Designing a minibinder for a Komagataella TRAPP subunit

The target is a subunit of the Komagataella transport protein particle (TRAPP) complex.

Target sequence: MSLYLALIGTRDNPLYEMEIKMDPIRDFCPFIVHSALDIIEDLQWKTNQLYFKNIDNYDNYSISGYVTPGNIKFMILYQNLRSDEAIRQFFGELNDLYVKTLLSPFYTINEAIRSKAFDQKVRMLSRKYFNL

Starting binder: RLRRERLYRVAQALVKIIIDALDSDDDDDDDDDTVRMASAILQKILDRVLADPNVEPKWKEIRAEFVALVLRQ

Predicted starting complex, target first:
Amino acid sequence: MSLYLALIGTRDNPLYEMEIKMDPIRDFCPFIVHSALDIIEDLQWKTNQLYFKNIDNYDNYSISGYVTPGNIKFMILYQNLRSDEAIRQFFGELNDLYVKTLLSPFYTINEAIRSKAFDQKVRMLSRKYFNL
Amino acid sequence: RLRRERLYRVAQALVKIIIDALDSDDDDDDDDDTVRMASAILQKILDRVLADPNVEPKWKEIRAEFVALVLRQ
């Protein structure tokens, strides 16, 4: 099982990146995810839903996304994850964590999230939902 | 438009990655894998963009450059 996660700001700027066992395609994960952003942008205007399951793929990897009300995009590129419900729940808790980060007086909105505590919590979520 | 500009920058970066890997004196499996992966992503982008016959000319130029790189292999 493998996962690449990116939080992408309103100017297509990376806010946070994490990868687990993506070695064969690690350097290409950003390109794959950013190319899929065009697809999510086409879809988001056609619906009021925030979660977009399996919107694109590359080889045996799948891409799913979640768009926050503030138009921040959470993108995952993954292989062999267990269930779609786990991905939905992961995005929900990731959004809660992101919202708590927005409340910090040390964080400026739409800038990189450099908090080690945030990174540790995101990695805990990946273990909780995907055993990664 | 705006998403086309993002995607165009991605395509340009992939072309450069392929060129650098093909021009490398360090001819090994990593360069072959790099070319393969970058080409697969770029092909997918071009297929999506060029499905629209009214695409800007810069996209046809990227495609022409990509074809030339494929022929070098």

All structures and binding outcomes here are computed predictions, not measurements.

The binder's Arg6, in its first helix, touches the target's Leu37 and forms salt bridges with Asp12, Asp38 and Glu41. Would R6L make the starting design, our baseline, a poorer binder? Yes, it is predicted to be poorer. Leucine touches only the target's Asp12. The binder's Arg3 gains a bridge there, but apparently cannot replace a charge shared among three acids.

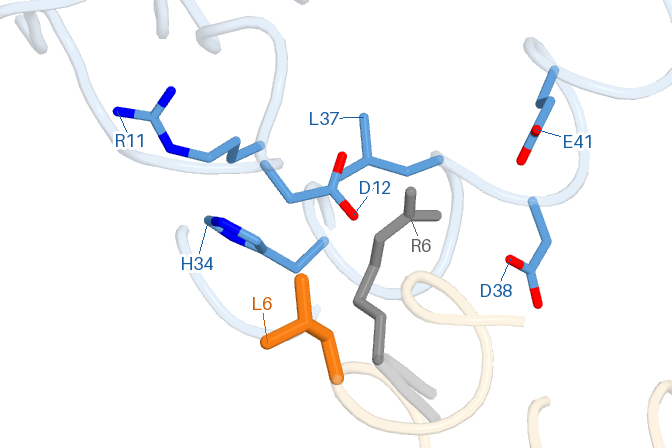
R6L near the target's Asp12, Asp38 and Glu41, with the old side chain gray, the new one orange and target residues blue. In every panel, a dashed line is a polar contact in that particular model; the text counts only contacts that most of the models share.

The binder's Leu14 rests against the target's Phe28 and Phe31, while Ile45, in the second helix, meets the target's Ser35. Is L14H+I45E favorable? No, it is predicted to be highly unfavorable, and no reliable binding arrangement emerges. Burying polar or charged groups is probably costly, though either edit could be responsible.

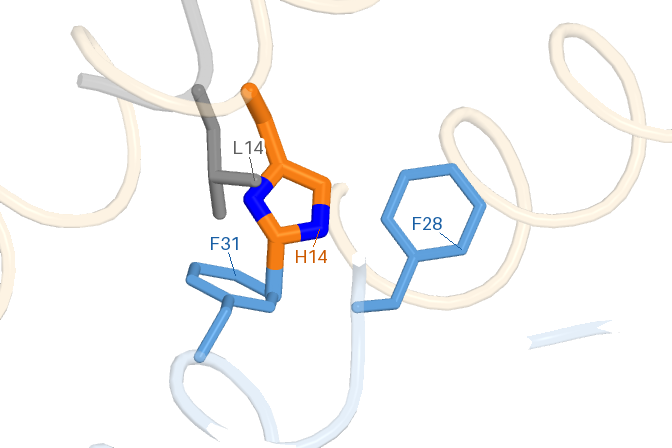
L14H beside the target's Phe28 and Phe31.

Across the binder from Leu14, Arg48 touches the target's Ile39, bridges to Asp56 and hydrogen-bonds to the Ser35 backbone. Would L14Y+R48N mature affinity? No, predicted affinity erodes sharply, leaving the binder's placement uncertain. Tyrosine may crowd the target's phenylalanines, and asparagine lacks arginine's reach and charge.

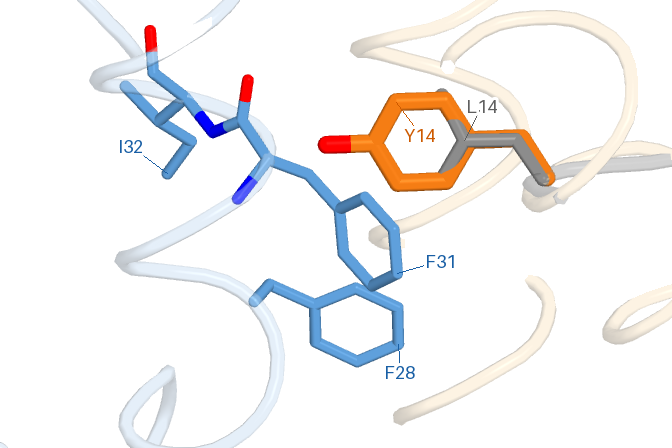
L14Y, laid onto the earlier pose, with the target's Phe28, Phe31 and Ile32.

Does R6D, which reverses the binder's charge facing the target's three acids, outperform the baseline? No, it is predicted to underperform badly, with no convincing complex. Aspartate probably turns attraction into repulsion, which would explain a larger loss than with leucine.

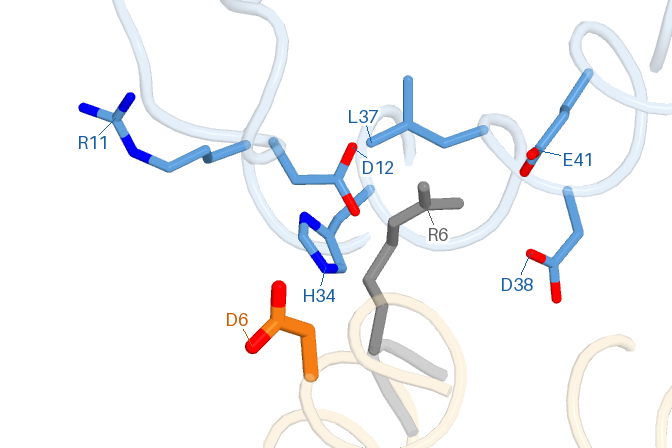
R6D near the target's Asp12, Asp38 and Glu41.

The binder's Met37 lies against the target's Pro24, Ile25 and Phe28. Does R6Y+M37F, replacing it and the salt-bridging Arg6, improve recognition? No, modelled recognition worsens greatly, and the binder cannot be placed with confidence. Tyrosine gives up the charge, while a rigid ring may fit less well than flexible methionine.

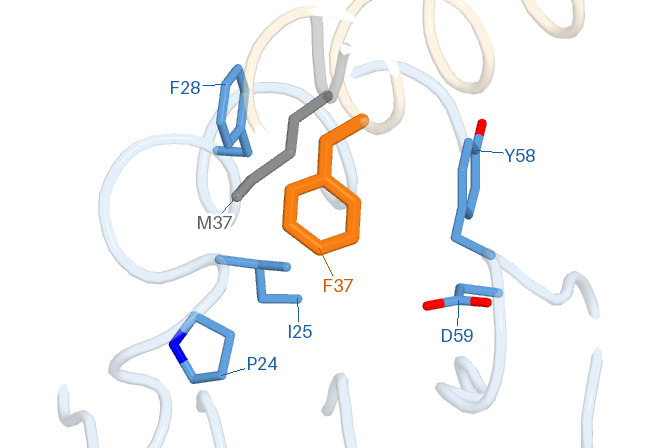
M37F with the target's Pro24, Ile25, Phe28 and Tyr58.

Ile41, in the binder's second helix, nestles among the target's Phe28, Ile32 and Tyr58. Suppose I41P were present: would binding suffer? Yes, it is predicted to be far poorer. Proline keeps only the Tyr58 contact, and the binder's Leu14 loses the target's Phe28. Proline likely both underfills this hydrophobic site and distorts the helix.

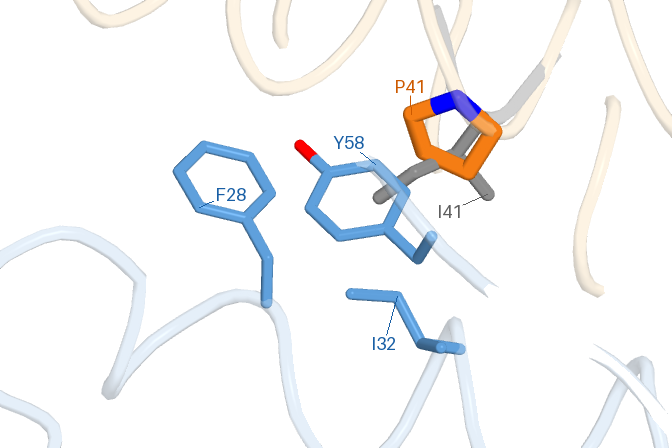
I41P among the target's Phe28, Ile32 and Tyr58.

The binder's Ala13 and Ala38 touch the target's Phe31 and Phe28, respectively. Could A13S+A38L be a favorable change? No, the prediction is strongly unfavorable. Both new residues keep those partners, but the binder's Leu7, Leu14 and Met37 each lose a contact. The larger leucine may wedge the surfaces apart, although serine's polarity could also matter.

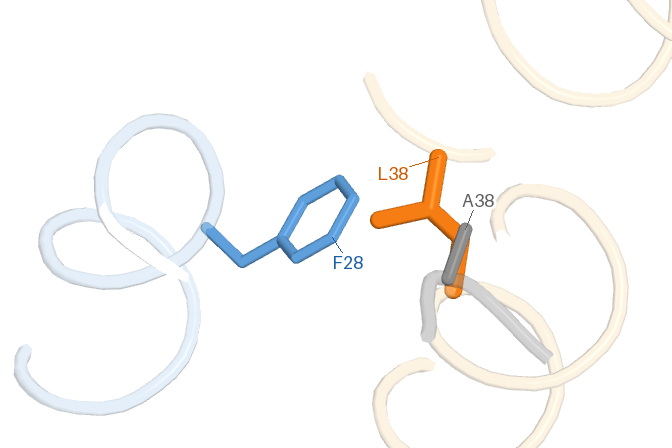
A38L against the target's Phe28.

Ala40, in the binder's second helix, only grazes the target's Tyr58. Would A40Q count as affinity-maturing? Yes, predicted affinity improves, and this variant becomes the baseline. Glutamine lies against Tyr58 and hydrogen-bonds to the target's Asp59, including its backbone. The binder's Arg36 also bridges to Asp59, while Arg6 loses two salt bridges. A longer polar side chain seems to reach surface that alanine left unused.

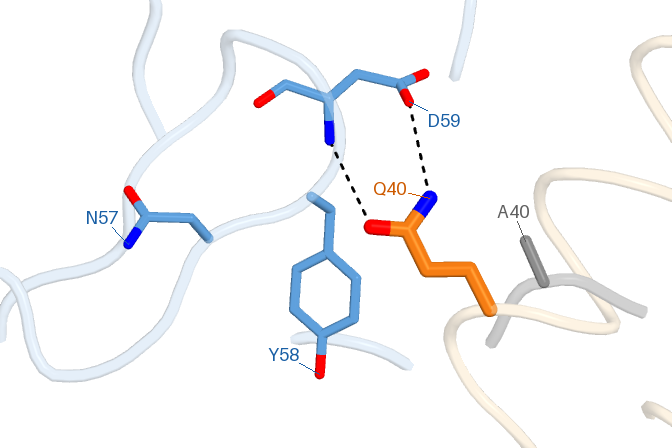
A40Q beside the target's Asn57, Tyr58 and Asp59.

In this baseline, Arg4 in the binder's opening loop forms a salt bridge with the target's Asp38. Does the R4E variant bind better? No, it is predicted to fall far behind. Glutamate finds no lasting partner, and the binder's Arg48 shifts away from Asp38. Repulsion from the acidic patch is the likely cause.

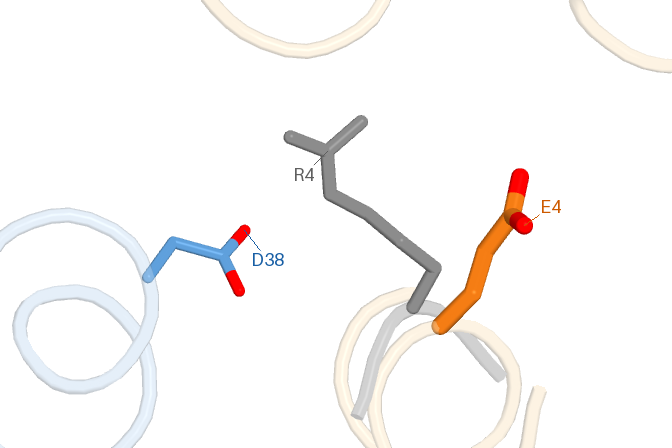
R4E near the target's Asp38.

The binder's Thr34 leans on the target's Phe28. Does T34A confer better recognition? No, predicted recognition is essentially unaffected, and the baseline stays. Alanine only brushes the ring, and the binder's Leu14 and Ala38 lose touch with it too. These lost contacts do not explain the unchanged outcome.

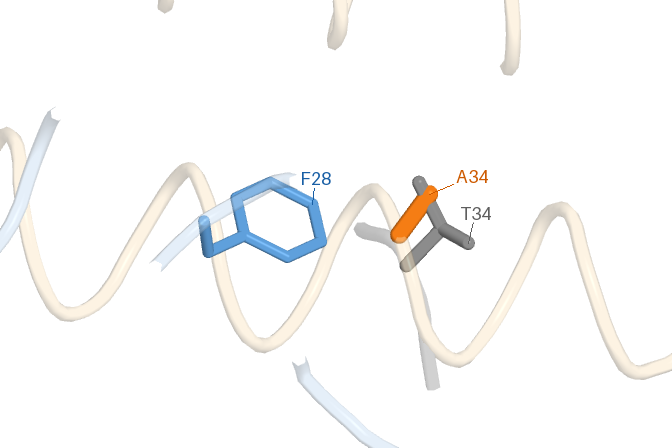
T34A beside the target's Phe28.

The binder's Arg3 bridges to the target's Asp12 and Glu41 and touches Asp38, though it also lies near the positive Lys73. Would R3P weaken binding? Yes, weaker binding is predicted. Proline makes no persistent contact, and the binder's Arg6 takes over both bridges. The loss may reflect less positive charge near the acids, or a stiffened loop.

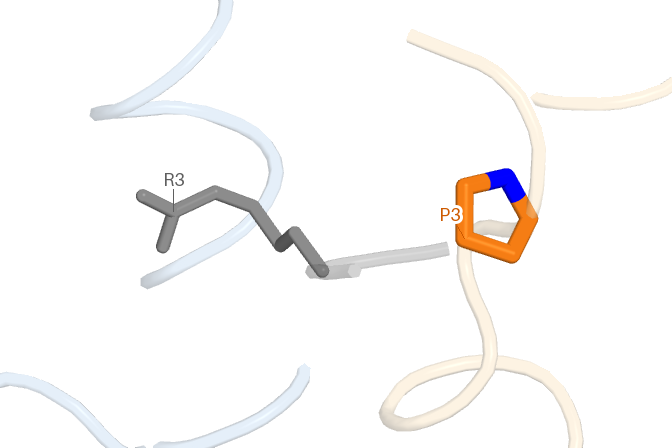
R3P, with the old binder laid onto the new pose and no target residue close enough to draw.

The binder's Leu7 touches the target's Asp38, and Leu14 meets Phe28 and Phe31. Is L7I+L14A favorable? No, it is predicted to be very unfavorable. Isoleucine retains the Asp38 contact, but alanine reaches neither ring. That gap is the likelier cause, although the edits are not separated.

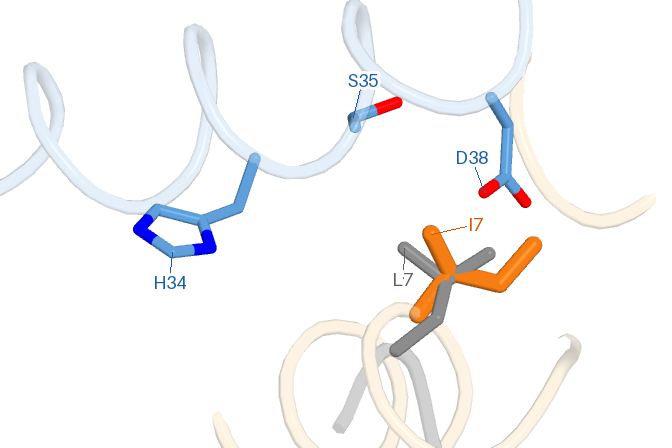
L7I near the target's His34, Ser35 and Asp38.

In the current baseline, the binder's Arg6 touches the target's Asp12 and hydrogen-bonds to its backbone, while Ile45 meets Ser35. Would R6Y+I45V mature affinity? No, computed affinity declines. Tyrosine turns toward the target's His34, and valine scarcely reaches Ser35. Lost charge and looser packing may both contribute.

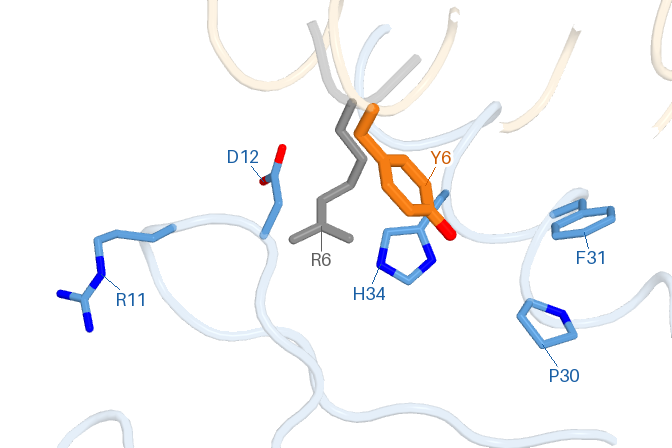
R6Y near the target's Asp12, Phe31 and His34.

Val10, in the binder's first helix, touches the target's Phe31, whereas the binder's Glu56 sits in a loop with no regular target contact. Does V10I+E56P outperform the baseline? Yes, it is predicted to, and both edits are carried forward. Isoleucine reaches the target's His34 and Ser35 as well as Phe31. The binder's Arg6 regains its bridges to the target's Asp12 and Asp38, though some bonds to Asp59 go. The extra carbon plausibly fills spare room, but proline, while making no contact, could help by steadying its loop.

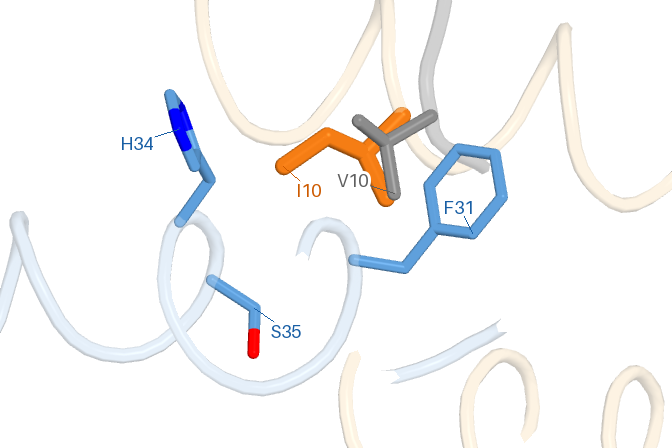
V10I with the target's Phe31, His34 and Ser35.

The binder's Leu42, in the second helix, has no sustained contact with the target. Does L42A improve recognition? No, modelled recognition is about the same, so the edit is not kept. Alanine also stays clear of the target, and the binder's Arg9 and Ile17 each lose a contact. The position seems to matter little to the interface.

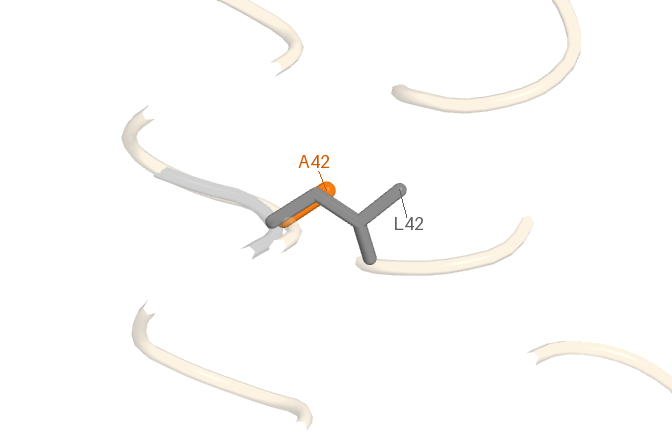
L42A, with no target residue close enough to draw.

The binder's Arg6 again bridges all three target acids, while its loop residue Asp25 has no stable target partner. Suppose R6L+D25G were present: would the binder be poorer? Yes, according to the prediction. Leucine touches only the target's His34, and glycine makes no contact. The binder's Arg3 moves in on the target's Asp12 and Asp38, but the decline echoes R6L alone, pointing to the missing arginine.

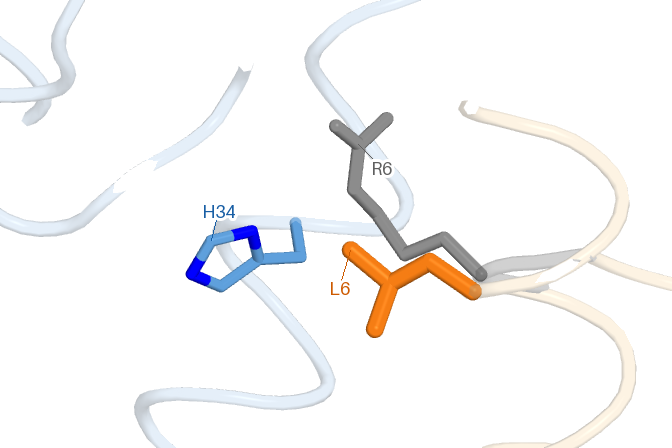
R6L near the target's His34, with the old binder laid onto the new pose.

Val35, in the binder's second helix, does not consistently touch the target. Is V35I favorable? It is predicted to be neutral, and the baseline stands. Isoleucine makes no lasting contact either, so the added carbon probably has no target surface to cover.

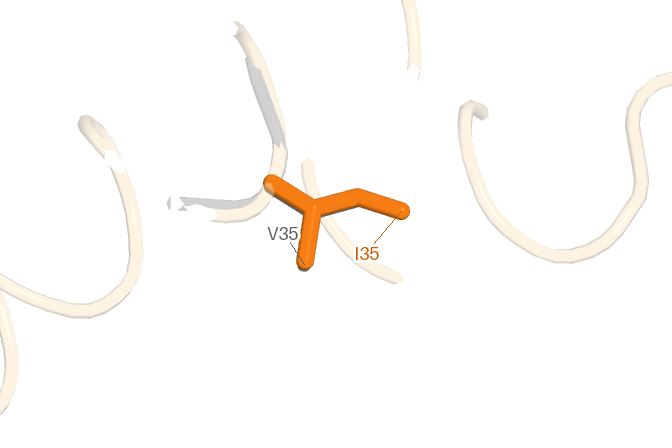
V35I, with no target residue near enough to show.

The best design overall carries V10I+A40Q+E56P. It is predicted to bind far better than the start, with a confidently modelled interface.

Final binder: RLRRERLYRIAQALVKIIIDALDSDDDDDDDDDTVRMASQILQKILDRVLADPNVPPKWKEIRAEFVALVLRQ

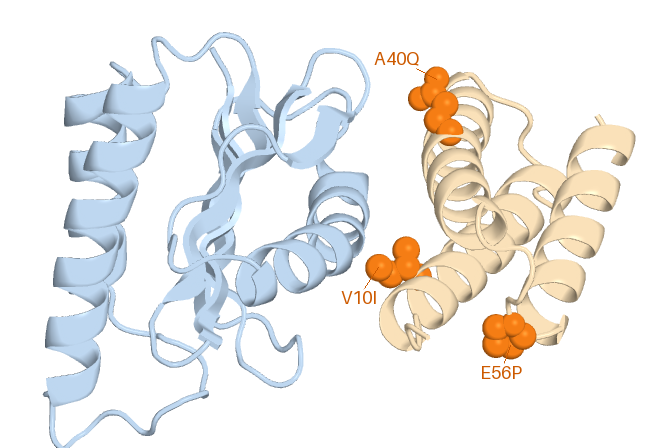
The final complex, with the target pale blue, the binder pale orange and side chains that differ from the start as orange spheres.

The predictions favor a closely fitted hydrophobic surface over the target's Phe28, Phe31 and Ile32, supplied by the binder's Ile10, Leu14, Ile17, Met37 and Ile41, with small alanines at 13 and 38. They favor positive charge toward the target's Asp12, Asp38 and Glu41, especially the binder's Arg4 and Arg6, with support from Arg3. Along the second helix, the favored design sets Gln40 against the target's Tyr58, Lys44 against Asp56, and Ile45 and Arg48 near Ser35.

The predictions argue against acidic or uncharged replacements for the binder's Arg6, an acid at 4, and proline at 3 or 41. Paired edits also caution against shrinking Leu14, making it polar or aromatic, or adding bulk at 37 and 38, though none of these is tested alone. The substitutions tried at binder positions 34, 35 and 42 make little predicted difference.